# Minibinder design against a DUF3168 domain-containing protein

The target is a DUF3168 domain-containing protein from Comamonadaceae.

Target sequence: MSLEADFTQLIMMLCPRITPDVADVGTQTPYVIWEQVGGTSLRFLDGTAADKRRAEIQFTVWHTTRGAANALMLQIEDLLCTSTATLQAQPLGGLGAGFDDADELKGAVMSFSIWGAR

Starting binder sequence: SNARNLSPGSFEEAKRFVRDMMKRYPFLQSMYRNGRVALLKAIFTNNLGEQGFEPSDDTLEEIIREAYEELQ

All structures and all effects on binding described here are computed estimates, not measurements.

## The binder's helices

The first candidate makes the binder substitutions S30G and M31I in helix 2 and R65E in helix 4. Our model estimates that binding is about the same as for the reference, meaning the best design so far, here the starting sequence. Neither binder can be placed reliably on the target, so there are no contacts to compare. The substitutions are not kept.

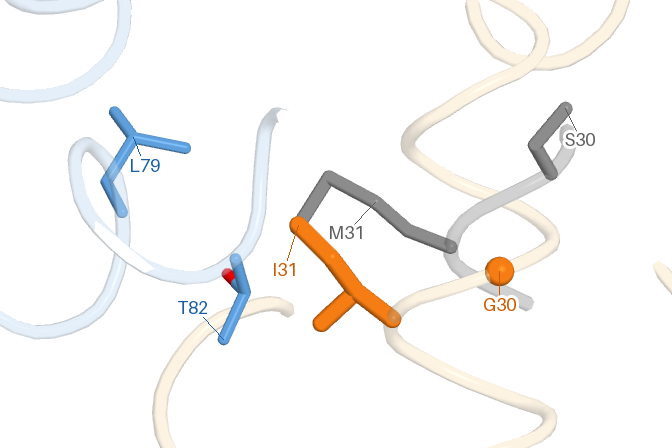
Binder substitutions M31I and S30G near target L79 and T82, with old side chains gray, new ones orange and target residues blue. Throughout, dashed lines are the polar contacts of just the one model drawn; the text counts only contacts that most of the models share.

The next candidate pairs L39F with I43M, both in helix 3. Of the two designs, the reference is the better predicted binder. Both positions stay hydrophobic but change shape, one gaining an aromatic ring and the other a flexible, unbranched chain. With the placement of both designs uncertain, contacts cannot explain the decline, and the starting sequence stays.

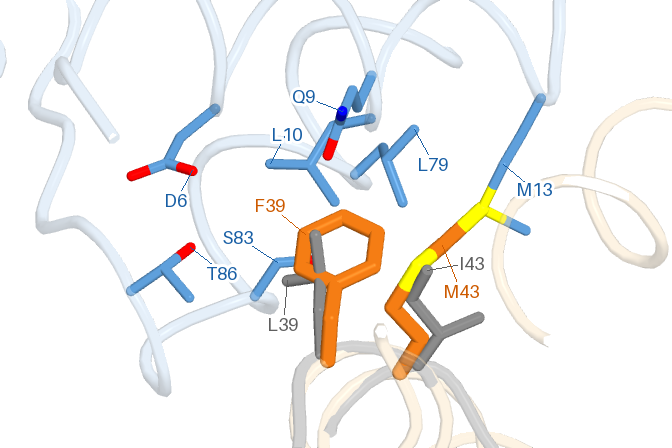
L39F and I43M, with the old binder overlaid on the new pose, beside target residues including Q9, L10, M13 and L79.

With E50Q in helix 3 and T59S in helix 4, predicted binding to the target is improved. The binder now takes up a defined position, with its Q50 grazing target M12 and P16 and its S59 making no lasting contact. A neutral amide may suit those nonpolar neighbours better than a charged carboxylate, although the two substitutions are not tested separately. This candidate becomes the reference.

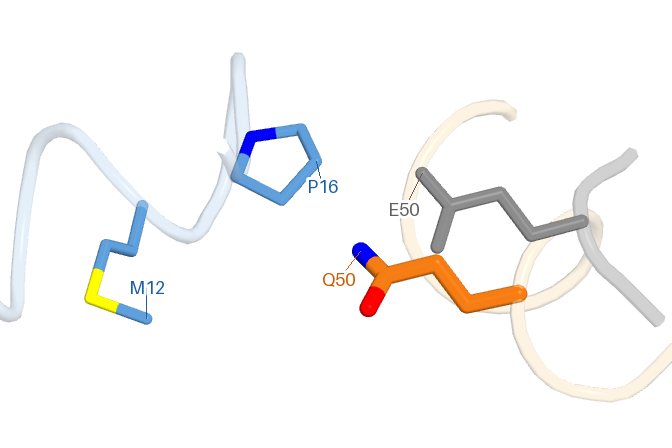
E50Q beside target M12 and P16.

## Around target M13 and L79

For F27L in helix 2 with N46Y in helix 3, the bottom line is poorer predicted binding. In the reference, binder F27 lies against target L10, M13 and L79, while binder N46 hydrogen-bonds to the backbone of target M12 and M13 and rests on L14. The candidate has no dependable placement. Leucine offers less surface than phenylalanine, and tyrosine is unlikely to reproduce a short amide's hydrogen bonds, so either could be responsible. Both are dropped.

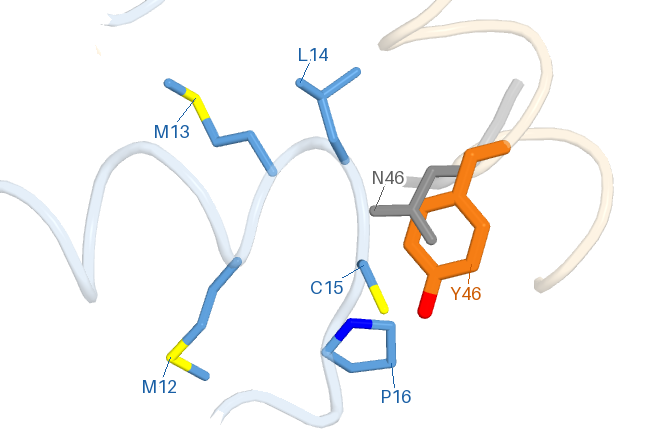
N46Y beside target M12, M13, L14, C15 and P16.

Introducing N47T in helix 3 and F53I in the following loop is expected to raise binding. Binder N47 hydrogen-bonds to the backbone of target M13, whereas T47 packs against that residue. Position 53 has no persistent contact before or after, and elsewhere binder M31 comes to rest on target L79. The added packing may outweigh the lost hydrogen bond, but neither substitution can be credited alone. Both are carried forward.

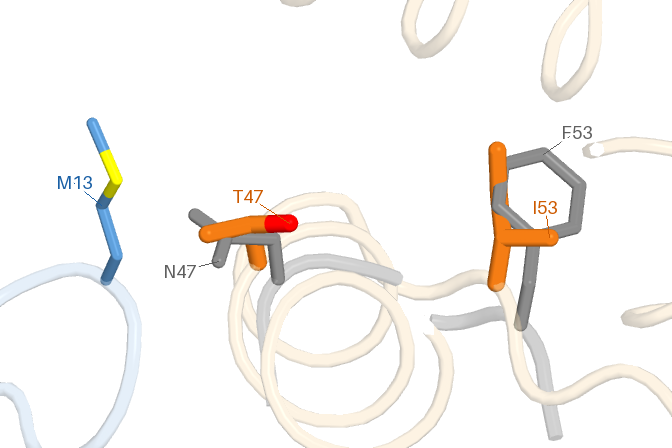
N47T and F53I, shown with target M13.

Set against the reference, the candidate with R4E in a loop and M31L in helix 2 is predicted to bind more tightly. Position 4 does not engage the target in either form. Binder M31 packs against target L79, while its replacement L31 only brushes target T82, so the contacts do not account for the gain. The pair joins the reference.

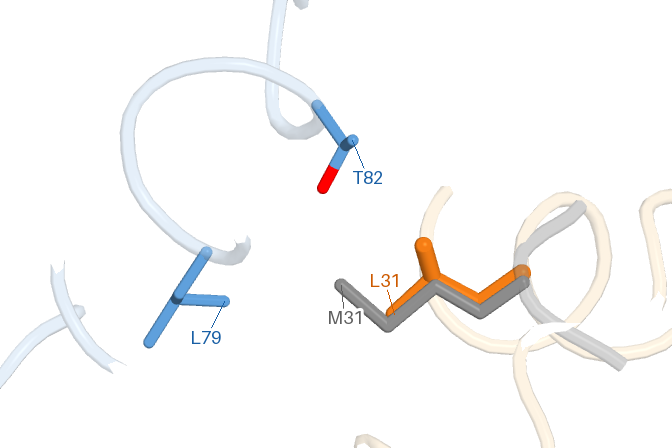
M31L beside target L79 and T82.

## Binder loop position 36 and the surrounding helices

The following candidate combines R36Y, in the loop before helix 3, with A42G within that helix. Our model estimates that binding is diminished. Binder R36 forms a salt bridge with target D78 in the reference. The candidate sits differently, with Y36 lying against target P20 and hydrogen-bonding to its backbone and to target D21. The faint contacts of position 42 move from target L14 and Q75 to M1 and A5. Losing the charge pair, or loosening the helix with glycine, may cause the shift. The reference stands.

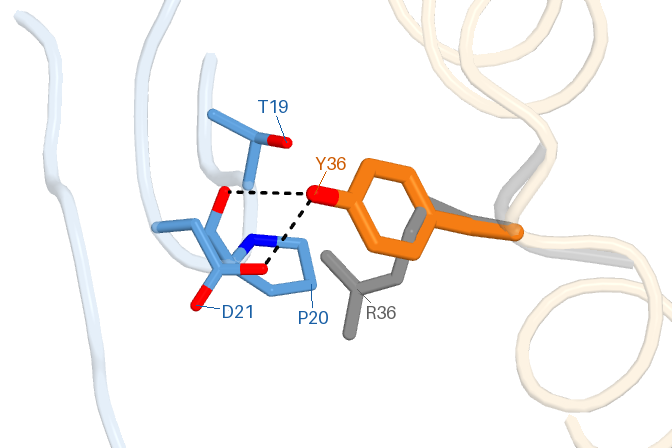
R36Y, with the old binder overlaid on the new pose, beside target T19, P20 and D21.

Between the reference and a candidate carrying A42I and N46Q in helix 3, the reference is by far the better predicted binder. Its small A42 just reaches target L14 and Q75, and its N46 bonds to the backbone of target M12 and M13. The candidate finds no reliable position. Isoleucine may crowd the interface, and glutamine's extra methylene may carry the amide past its partners. Neither is kept.

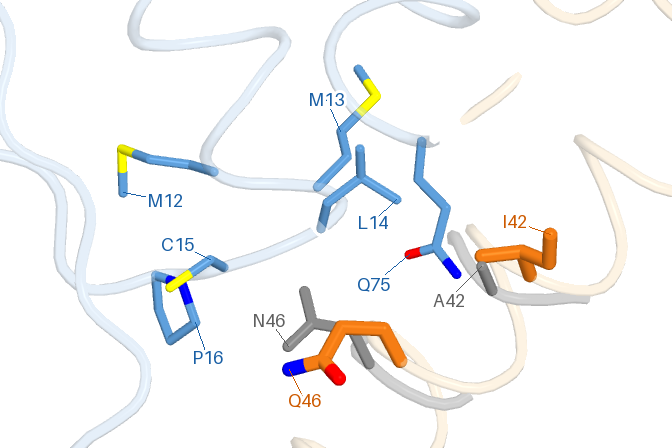
N46Q and A42I beside target residues M12 to P16 and Q75.

Under S30D in helix 2, together with E62R and Y68F in helix 4, modelled binding is improved. None of these positions holds a steady contact with the target before or after, so direct contacts offer no explanation. An effect on the binder's own fold or charge distribution is possible. All three enter the reference.

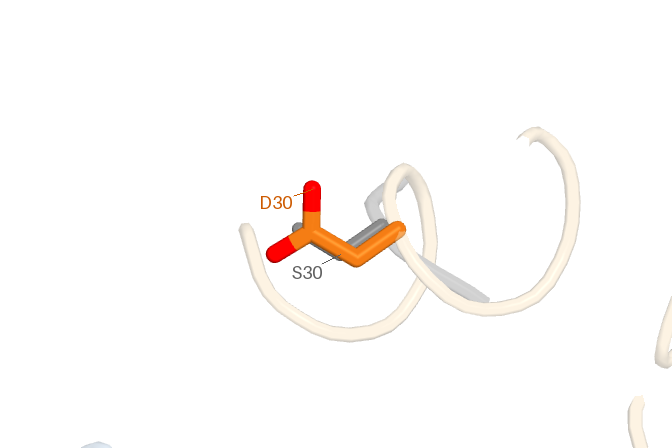
S30D, with no target residue close enough to be drawn.

The net result of R36D in the loop and N46Y in helix 3 is far poorer predicted binding. Aspartate puts a negative charge where binder R36 pairs with the negative target D78, plausibly turning attraction into repulsion. Tyrosine also removes the amide that holds the backbone of target M12 and M13. The candidate cannot be positioned with confidence and is discarded.

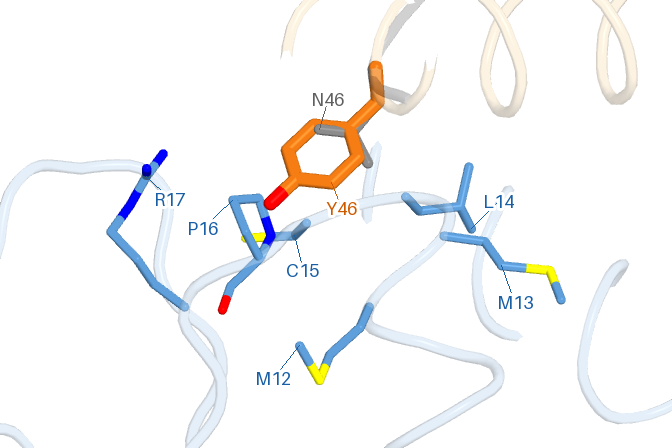
N46Y, with the candidate overlaid on the reference pose, beside target residues M12 to R17.

Introducing R36P and N46S at the same two positions is expected to lower binding sharply. Proline cannot form the salt bridge to target D78, and it restricts the loop's backbone. Serine can hydrogen-bond, but may be too short to span the backbone of target M12 and M13 while packing on M13 and L14 as asparagine does. No clear binding arrangement emerges, and the reference is unchanged.

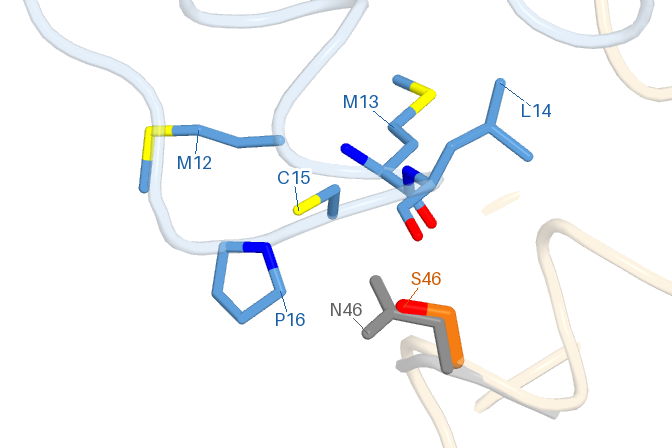
N46S, with the candidate overlaid on the reference pose, beside target residues M12 to P16.

Compared with the reference, the candidate with L31E in helix 2 and I43M in helix 3 is predicted to bind far more weakly. In the reference, binder L31 skims target T82 and binder I43 sits against target M13 and L14. The candidate's placement is uncertain. Glutamate may be poorly tolerated beside a largely hydrophobic interface, and methionine may fit less snugly than branched isoleucine. I43M has now appeared in two unfavourable pairs, though never alone. Both substitutions are set aside.

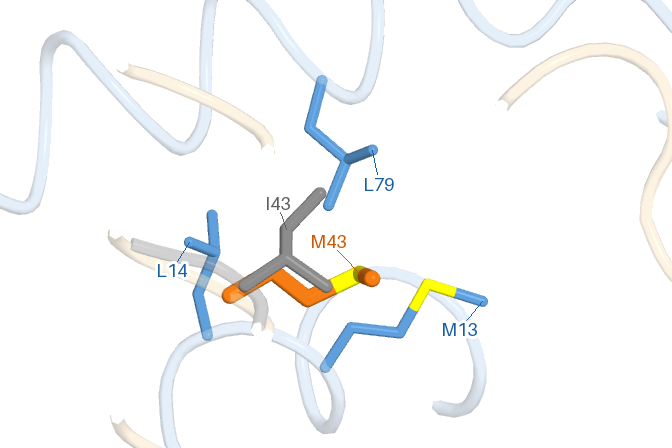
I43M, with the candidate overlaid on the reference pose, beside target M13, L14 and L79.

## The target's Q9 to P16 stretch

For D30G in helix 2 with N46V in helix 3, our model estimates reduced binding. Binder V46 keeps the packing on target M13 and L14 and adds P16, but its hydrocarbon side chain cannot make asparagine's hydrogen bonds to the backbone of target M12 and M13. This suggests that packing alone is an incomplete substitute. Position 30 remains without a stable contact, although glycine there could weaken the helix. The reference is retained.

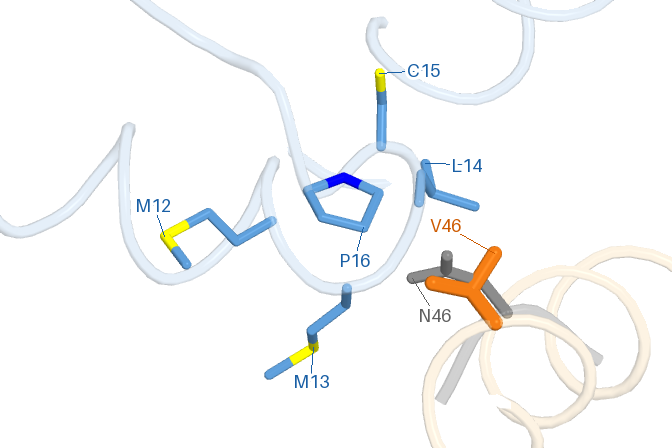
N46V beside target M12, M13, L14, C15 and P16.

Another candidate joins F27N in helix 2 to N46Y in helix 3. Of the two designs, the reference is much the better predicted binder. Its F27 nestles among target L10, M13, L79 and S83, a mostly nonpolar patch that a small, polar asparagine would probably fill poorly. Tyrosine again removes the backbone-binding amide at position 46. The candidate has no well-defined placement and is dropped.

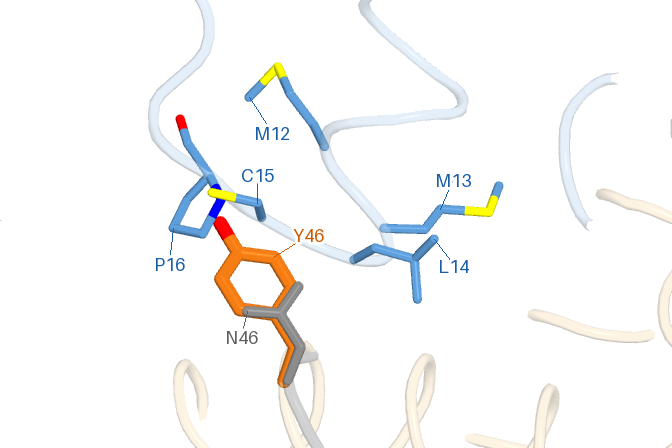
N46Y, with the candidate overlaid on the reference pose, beside target residues M12 to P16.

Under N46V and Q50E, both in helix 3, predicted binding is impaired. Binder V46 again lies against target M13, L14 and P16 without the backbone hydrogen bonds. Where binder Q50 rests against target P16, the restored starting residue E50 hardly reaches it. That fits a preference for a neutral side chain here, but valine could also explain the decline. Neither is adopted.

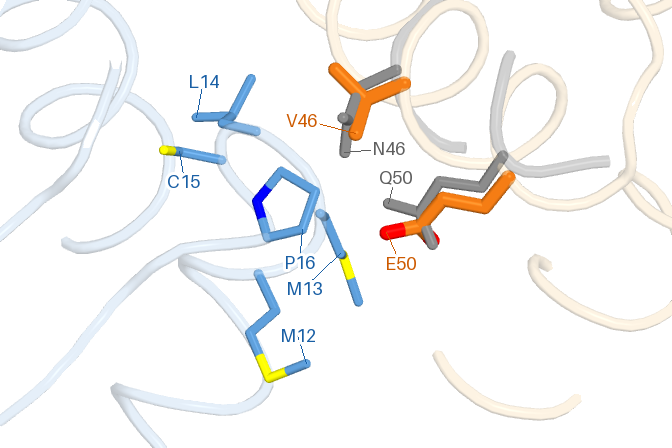
N46V and Q50E beside target M12, M13, L14, C15 and P16.

The bottom line on the loop substitutions Y25L and R36K is far poorer predicted binding. Binder Y25 hydrogen-bonds to target Q9 and packs against Q9 and M13, whereas L25, lacking both ring and hydroxyl, only grazes M13. Binder I43 also loses its contact with target M13, while binder M21 gains one. Since K36 keeps the salt bridge with target D78, losing tyrosine seems the likelier cause, though lysine may contribute. The reference stays.

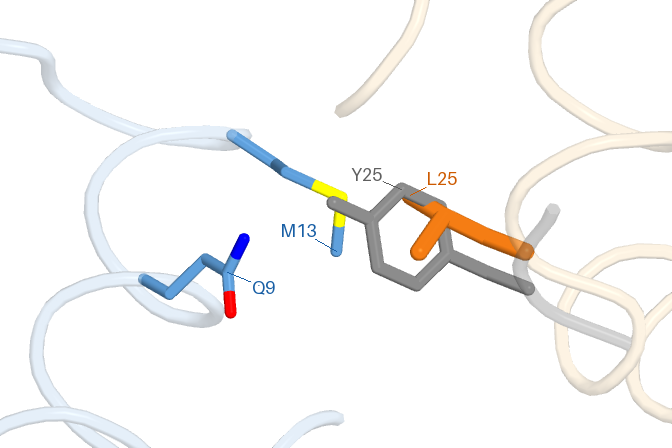
Y25L beside target Q9 and M13.

## The whole interface

The best design overall carries R4E, S30D, M31L, N47T, E50Q, F53I, T59S, E62R and Y68F. It is predicted to bind far better than the starting sequence, with a confidently modelled interface.

Final binder sequence: SNAENLSPGSFEEAKRFVRDMMKRYPFLQDLYRNGRVALLKAIFTNTLGQQGIEPSDDSLERIIREAFEELQ

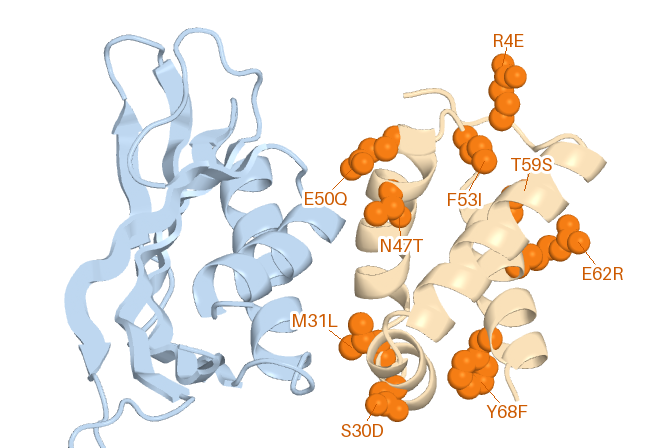
The final complex, with the target pale blue, the binder pale orange and side chains that differ from the start as orange spheres.

The predictions favour a binder that covers the target's hydrophobic patch of L10, M13, L14 and L79. On the binder, aromatic F27, aliphatic L39 and branched I43 and T47 supply that packing, while neutral Q50 rests on target P16. They also favour three polar anchors: tyrosine at 25 for target Q9, positively charged arginine at 36 for target D78, and asparagine at 46 for the backbone of target M12 and M13.

The same predictions argue against replacing binder N46, removing the aromatic rings at 25 and 27, or losing the positive charge at 36. They also suggest avoiding glutamate at 31 or 50, phenylalanine at 39, glycine or isoleucine at 42 and methionine at 43. Every candidate changes several positions, so each preference is an inference, and some predicted gains have no explanation in direct contacts.